# Reviewing antibody variants against a YceI-like protein

The antibody Fv covered a helical stretch and nearby loops on a lipid/polyisoprenoid-binding YceI-like domain-containing protein from Arcobacteraceae. This surface mixed glutamates and lysines with a histidine and a few hydrophobic side chains. All structures and binding effects described here came from computation, and none was measured.

Target sequence: MFKILVILSLTLFASANSLTVQNGEITAHTEVLGDNQINPSTKDVKSDLTMTDSIESIKGKIYFDTSSLISDKKTRDEHMYELLNMEKSKTISFDIKSITKIENDYEIKGALTLNGVTKNIKAKISINQKNNEISLNGNFSFNLTDFSMEPPKLMFLTVRNQIDISYHINLEAK

Starting heavy and light chains: VH: EVQLQQSGAELVKPGASVKLSCTASGFTEIVKYMHWVKQRPEQGLEWIGRIQMKSGSARYDPKFQGKATITADTSSNSAYLQVSSLTSEDTAVYYCARRGQVGGPLDYWGQGTSVTVSS VL: DIQMTQTTSSLSASLGDRVTISCRASQDVENFLNWYQQKPDGTVKLLIYYASILQSGVPSRFSGSGSGTDYSLTISNLEQEDVATYFCQQSVIFPFTFGGGTKLEIK

Modelled complex:
Amino acid sequence: MFKILVILSLTLFASANSLTVQNGEITAHTEVLGDNQINPSTKDVKSDLTMTDSIESIKGKIYFDTSSLISDKKTRDEHMYELLNMEKSKTISFDIKSITKIENDYEIKGALTLNGVTKNIKAKISINQKNNEISLNGNFSFNLTDFSMEPPKLMFLTVRNQIDISYHINLEAK
Amino acid sequence: EVQLQQSGAELVKPGASVKLSCTASGFTEIVKYMHWVKQRPEQGLEWIGRIQMKSGSARYDPKFQGKATITADTSSNSAYLQVSSLTSEDTAVYYCARRGQVGGPLDYWGQGTSVTVSS
Amino acid sequence: DIQMTQTTSSLSASLGDRVTISCRASQDVENFLNWYQQKPDGTVKLLIYYASILQSGVPSRFSGSGSGTDYSLTISNLEQEDVATYFCQQSVIFPFTFGGGTKLEIK
């Protein structure tokens, strides 16, 4: 007595929107005694992000090529690229681990990778969604020494260890 | 006492390869960048390239790309220069020199290694 | 690439003289300009870095000056031990490049 069991398996796939960068800028601020206008930045921000049903569901990476960081001086850029070990660390990336709503804003946790070193970052972030457009705005700081970078010295002046990051990134959900 | 000790003189035939060594001793901090500089007889100094000792990341003058290979061994505080497909143009003294930071000078130099390419 | 030019290839002077060795860069090197001494036996050492900063252990009769594309090394009160070849070098952009050298001799 053979029983033929026909199992109709329904595979439910959760739909995820890809978030693509429409425009954005990431600026790194540092200082040395006598010059507080050291602001390398990139406008070539890239993403590998997805979102399912809410801002809190956003995950994946925001990244840029190390060579896309540009200041007002090419010589400063070349020294910055060496400090960041561009030959082995061609990209700088932030891997989003979680986004949690807090009152009027969000808390973002993720892993920042630069100079081949990865460190966890927790920061307050402003995230706004309007239809299929999402904007990310915020800032955070890190120390060069946490990423195995020694602050450069020029004569007897040392570049500040603390780097202040600000970012403004506009994404589009597809 | 701080020094960069280089390997001994080499007499080699055209078409061969040679591997030179440079060992750092007496430094209170690990050497960050090791550079190699070529000087042909009666000529000036010519930068070959450098290695970041910790990562093994090497950078070369384009003229030496494919001719020179720079490597490092952090456990022995040593850097190496391999010069391949030797010709009479490769007859030179080869110096190693350290650089302590980004934008900094070559503040300590080895004694130089003489390489003679002859048939 | 940044070309470094030392137009004087050799220089002859007397003990006690003040001599100046010039170096020109093909573009602004922003004071990332270093001076090296190579003794006749081949020994190389750093004299001046960042255009004007004296390396530790170097006699104060050595000094550096300049900015932009034009730099110089000055030796005051010339001594016999200063017989050497002097090289400038930029450390701002890879490949690092040296001047052709200026050989200093004592009359």

Residues are numbered sequentially along each chain, without an antibody numbering scheme. At the start, the heavy chain faced target E82 and the loop from N85 to K88, while the light chain lay against target T75, E78, H79, L154 and M155. Each mutant was built from and compared with the template, meaning the best design up to that point.

## Heavy A58R and light F32L

The mutant with heavy A58R and light F32L was predicted to bind about as tightly as the template, which was retained. In CDR-H2, an alanine that grazed target E87 became an arginine near the like charge of target K88. In CDR-L1, leucine preserved the phenylalanine's contact with target H79 but missed L154. Light I53 picked up target F156, which may have offset some of the losses.

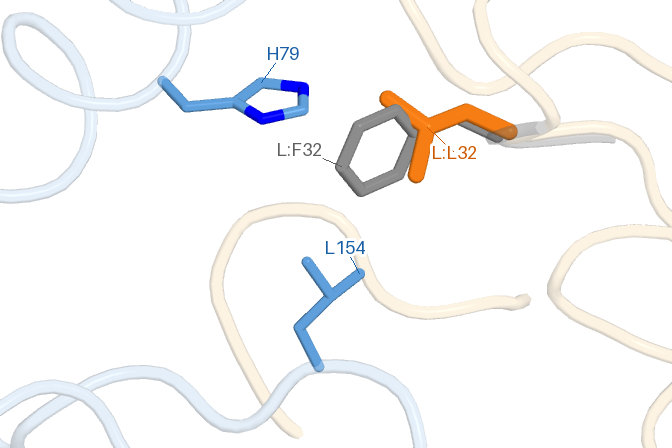
Light F32L beside target H79 and L154, with the old side chain in gray, the new one in orange and target residues in blue. These views use one predicted model apiece and draw its polar contacts as dashes; some don't hold up in repeat predictions, and the text doesn't count them.

## Heavy I30T/K54R/V102S

Heavy I30T/K54R/V102S was predicted to diminish binding and was dropped. Position 30 in CDR-H1 made no lasting contact either way, and R54 in CDR-H2 added a hydrogen bond to target N115. In CDR-H3, valine had rested against target H79, E82 and L83, whereas serine kept H79, hydrogen-bonded to E82 and lost L83. The new polar contacts may have been a poor trade for nonpolar packing, although no swap was isolated.

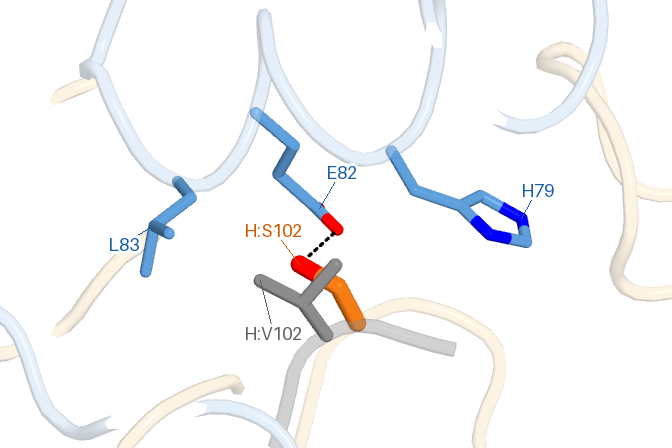
Heavy V102S with target H79, E82 and L83.

## Heavy I30T/S57G

With heavy I30T/S57G, the antibody was predicted to bind more tightly, and this mutant became the template. T30 again stayed clear of the target. Glycine in CDR-H2 gave up the serine's hydrogen bonds to target N85 and E87 and its packing against K88. However, heavy Q52 now hydrogen-bonded to the target E82 backbone and leaned on N85, which also gained a hydrogen bond from heavy S55. Glycine may have let the loop settle differently, though a contribution from T30 could not be excluded.

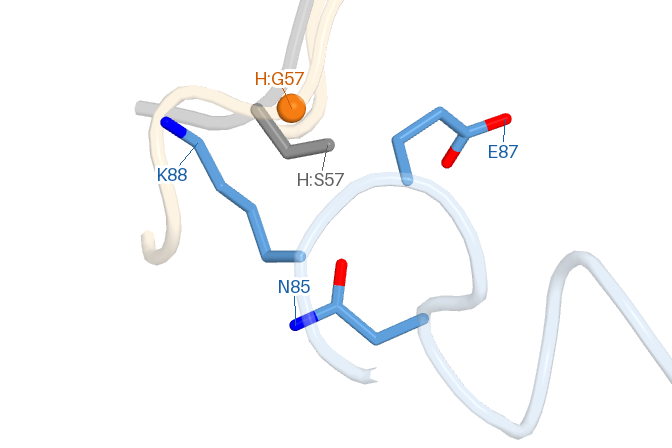
Heavy S57G with target N85, E87 and K88.

## Heavy Y33F/R99T

Heavy Y33F/R99T was predicted to bind far more weakly and was discarded. Both original residues had engaged target E82, Y33 from CDR-H1 by packing and R99 from CDR-H3 through a salt bridge. The mutant could not be placed reliably on the target. Removing both a hydroxyl and a positive charge plausibly left that glutamate poorly accommodated.

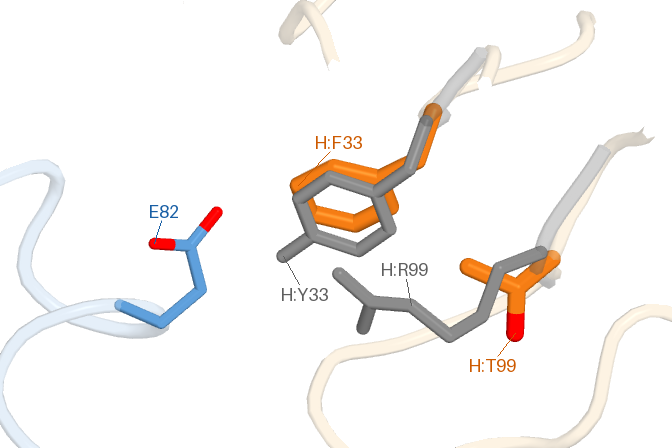
Heavy Y33F/R99T around target E82.

## Heavy K54R

Predicted binding was essentially unchanged by heavy K54R alone, so the template stood. Neither lysine nor arginine held a persistent contact here. This indifference pointed toward V102S as the likelier cause of the earlier triple mutant's decline.

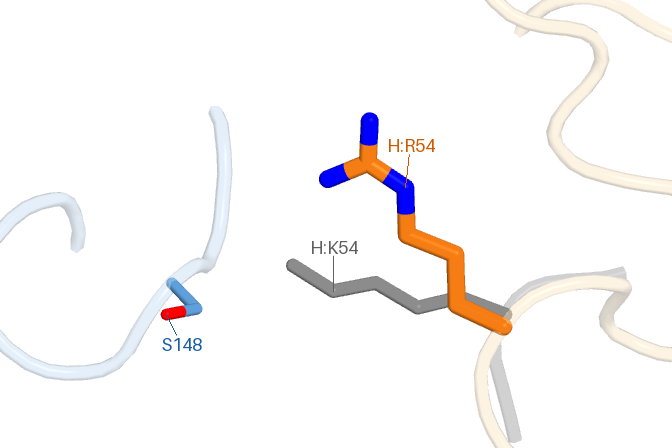
Heavy K54R near target S148.

## Heavy G100R and light F32Y/I93L

Combining heavy G100R with light F32Y/I93L was predicted to boost binding, and all three swaps entered the template. Heavy position 100 in CDR-H3 had no stable partner before or after. Light Y32 stayed against target T75 and H79 but let go of L154, while light L93 in CDR-L3 kept target E78 and also reached K74. Leucine's different branching may have suited the aliphatic stems of these charged residues. Packing against target K153 and L83 was lost elsewhere, so the contacts did not clearly explain the gain.

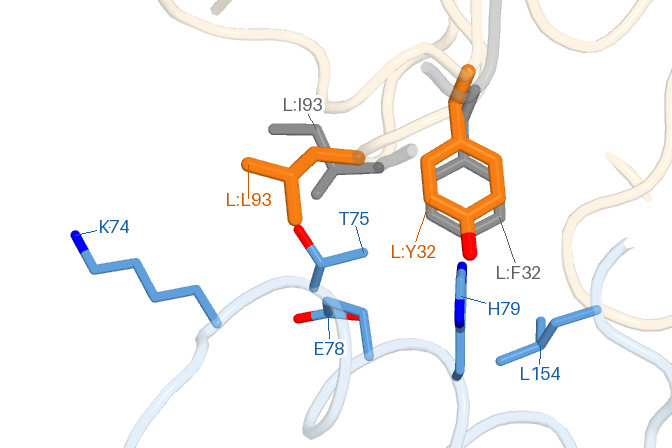
Light F32Y/I93L with target K74, T75, E78, H79 and L154.

## Heavy G57S and light Y32F/L93I

A mutant carrying heavy G57S and light Y32F/L93I was predicted to bind more weakly and was set aside. These reversions restored contacts with target K88, L154, K153 and L83. They cost the light chain its packing against target K74, heavy Q52 its hold on target E82 and N85, and heavy R59 a salt bridge to target E78. Because heavy T30 and R100 remained, the result supported heavy G57, light Y32 and light L93 as a group.

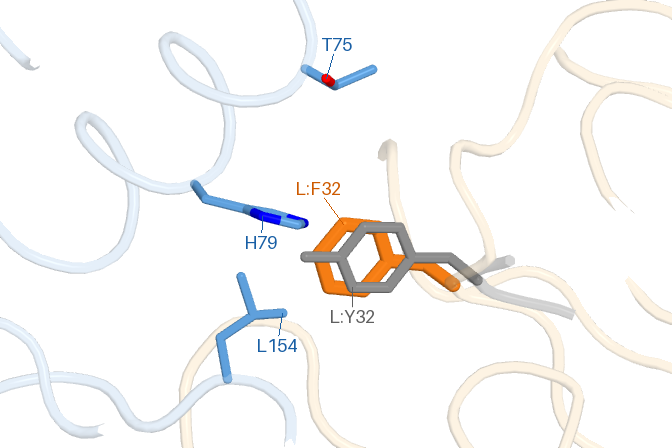
Light Y32F with target T75, H79 and L154.

## Heavy R50I/R59K and light L93Q

Heavy R50I/R59K with light L93Q was predicted to diminish binding sharply, and the template was kept. In CDR-H2, R50 had formed salt bridges with target E82 and E87, and R59 with E78 and E87. Light L93 had packed against target K74 and E78. The mutant gave no trustworthy binding geometry. Losing the charge at heavy 50, between glutamates, was a plausible cause, but the other swaps could have contributed.

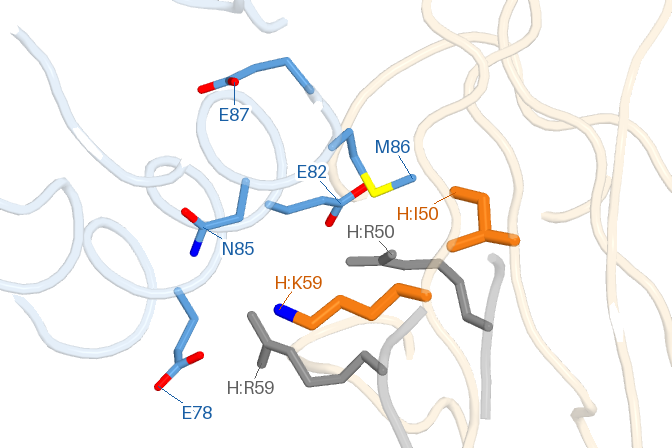
Heavy R50I/R59K with target E78, E82, N85, M86 and E87.

## Heavy G104R

Heavy G104R was predicted to leave binding much the same and was not adopted. The CDR-H3 glycine had been out of contact, and arginine only brushed target K153 and M155, neither of which offered an opposite charge. Heavy V102 regained target L83 without evident benefit.

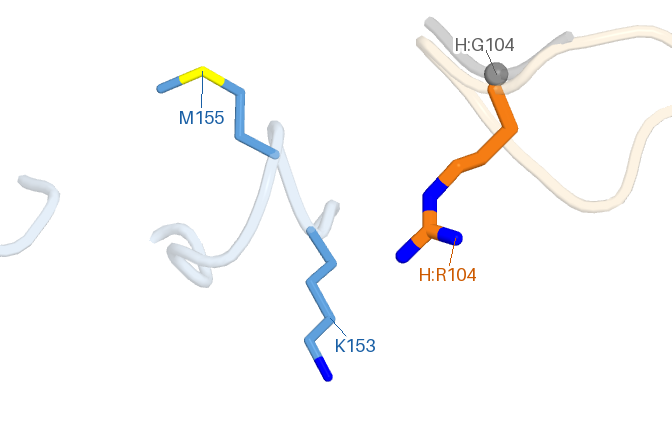
Heavy G104R near target K153 and M155.

## Heavy Y33T

The single swap heavy Y33T was predicted to weaken binding greatly and was rejected. Tyrosine had packed against target E82, which the short threonine scarcely reached. Since threonine also carries a hydroxyl, the loss suggested that the ring's size and reach mattered.

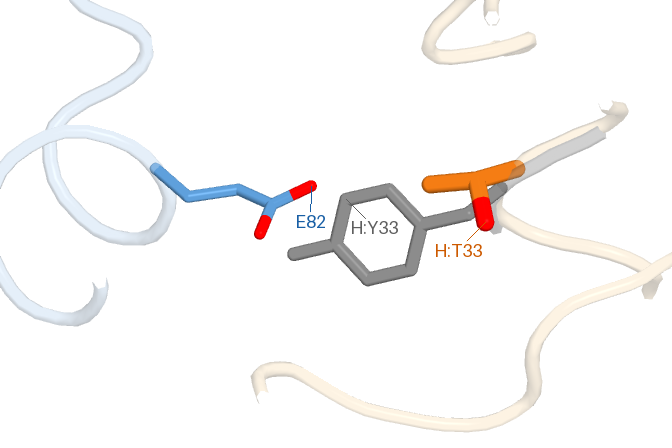
Heavy Y33T beside target E82.

## Heavy Y33I/G56L/G57H

Much weaker binding was predicted for heavy Y33I/G56L/G57H, which was not carried forward. It removed the ring beside target E82 and put bulky side chains on CDR-H2 glycines that had skimmed target E87 and K88. No dependable complex emerged. Losing the tyrosine might have been enough, so crowding in the loop remained only a possibility.

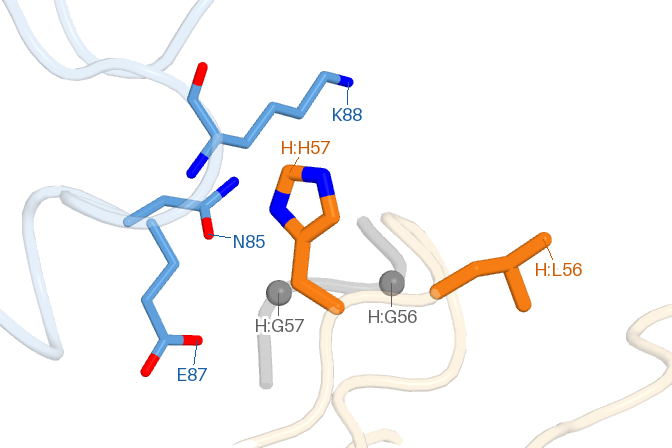
Heavy G56L/G57H with target N85, E87 and K88.

## Heavy R59K

On its own, heavy R59K was predicted to bind about as well as the template, which stayed in place. Lysine lost the arginine's salt bridges to target E78 and E87 and merely grazed E87. Those bridges therefore seemed dispensable, shifting suspicion for the earlier decline toward heavy R50I or light L93Q.

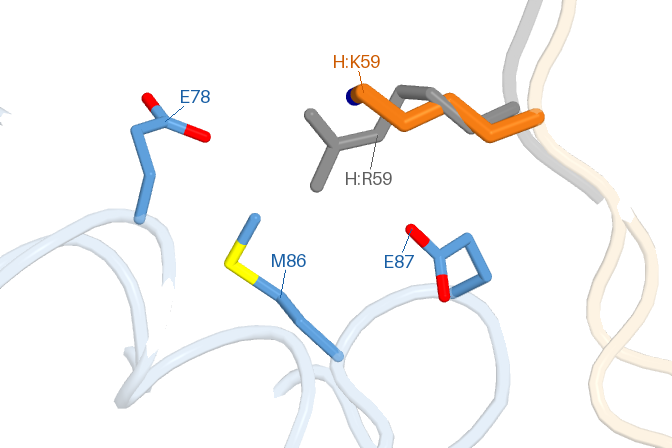
Heavy R59K with target E78, M86 and E87.

## Heavy Y33W/Q101A and light F94I

The mutant with heavy Y33W/Q101A and light F94I was predicted to bind much more weakly and was abandoned. Tryptophan still packed against target E82, but isoleucine in CDR-L3 lost the phenylalanine's contact with it. Heavy A101 gave up only a marginal contact with target K153. The aromatic arrangement around E82 may have needed a precise fit, though no single swap could be blamed.

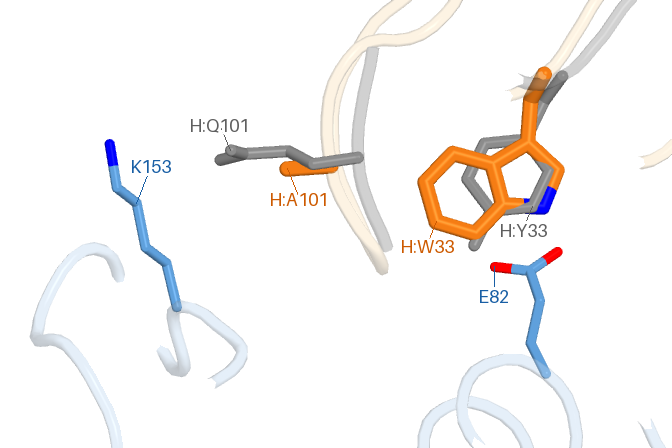
Heavy Y33W/Q101A with target E82 and K153.

## Heavy G103A

Heavy G103A was predicted to boost binding and became the template. The CDR-H3 glycine had hardly reached target H79, whereas alanine packed against it. Light V92 also gained a backbone hydrogen bond to H79, and light L93 added packing against target T75. The methyl group probably filled a small gap and may have steadied the loop.

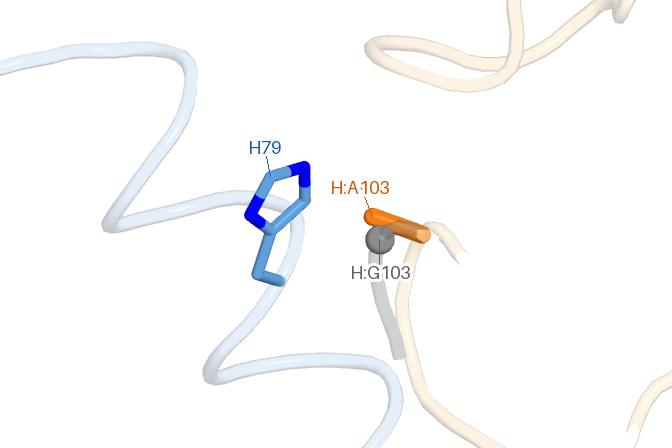
Heavy G103A beside target H79.

## The resulting design

The best design carried heavy I30T/S57G/G100R/G103A and light F32Y/I93L. It was predicted to bind far more tightly than the starting antibody, with a confidently modelled interface.

Final heavy and light chains: VH: EVQLQQSGAELVKPGASVKLSCTASGFTETVKYMHWVKQRPEQGLEWIGRIQMKSGGARYDPKFQGKATITADTSSNSAYLQVSSLTSEDTAVYYCARRRQVAGPLDYWGQGTSVTVSS VL: DIQMTQTTSSLSASLGDRVTISCRASQDVENYLNWYQQKPDGTVKLLIYYASILQSGVPSRFSGSGSGTDYSLTISNLEQEDVATYFCQQSVLFPFTFGGGTKLEIK

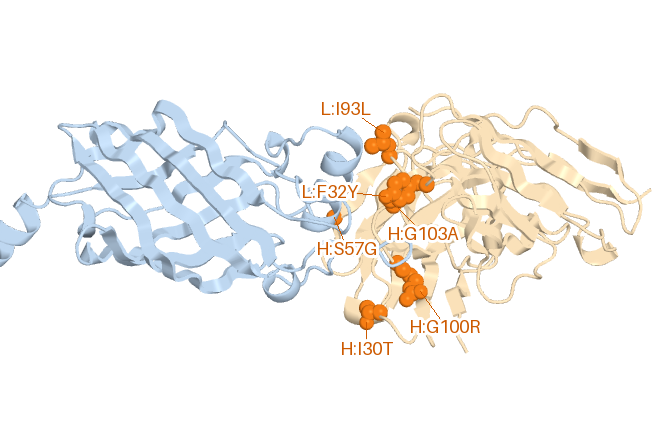
The whole final complex, with the target in pale blue, the binder in pale orange and side chains that differ from the start as orange spheres.

## What the predictions favored on this target

The predictions favored surrounding target E82 with aromatic rings at heavy 33 and light 94 and arginines at heavy 50 and 99. Only the tyrosine at heavy 33 was tested alone, but every mutant that altered this group was predicted to bind far more weakly.

Target H79 was best served by compact nonpolar residues, heavy V102 and A103, beside light Y32. Light L93 covered target T75 and E78, and glycine at heavy 57 accompanied closer contact between CDR-H2 and target N85. Light E30, light Y50 and heavy K32 engaged target K73, L154/M155 and E150, respectively, but were never varied.

The changes to avoid were shrinking heavy Y33 and, less certainly, removing positive charge near target E82 or making heavy 102 polar. Arginine at heavy 54 or 104 brought no predicted benefit, and heavy 59 tolerated lysine.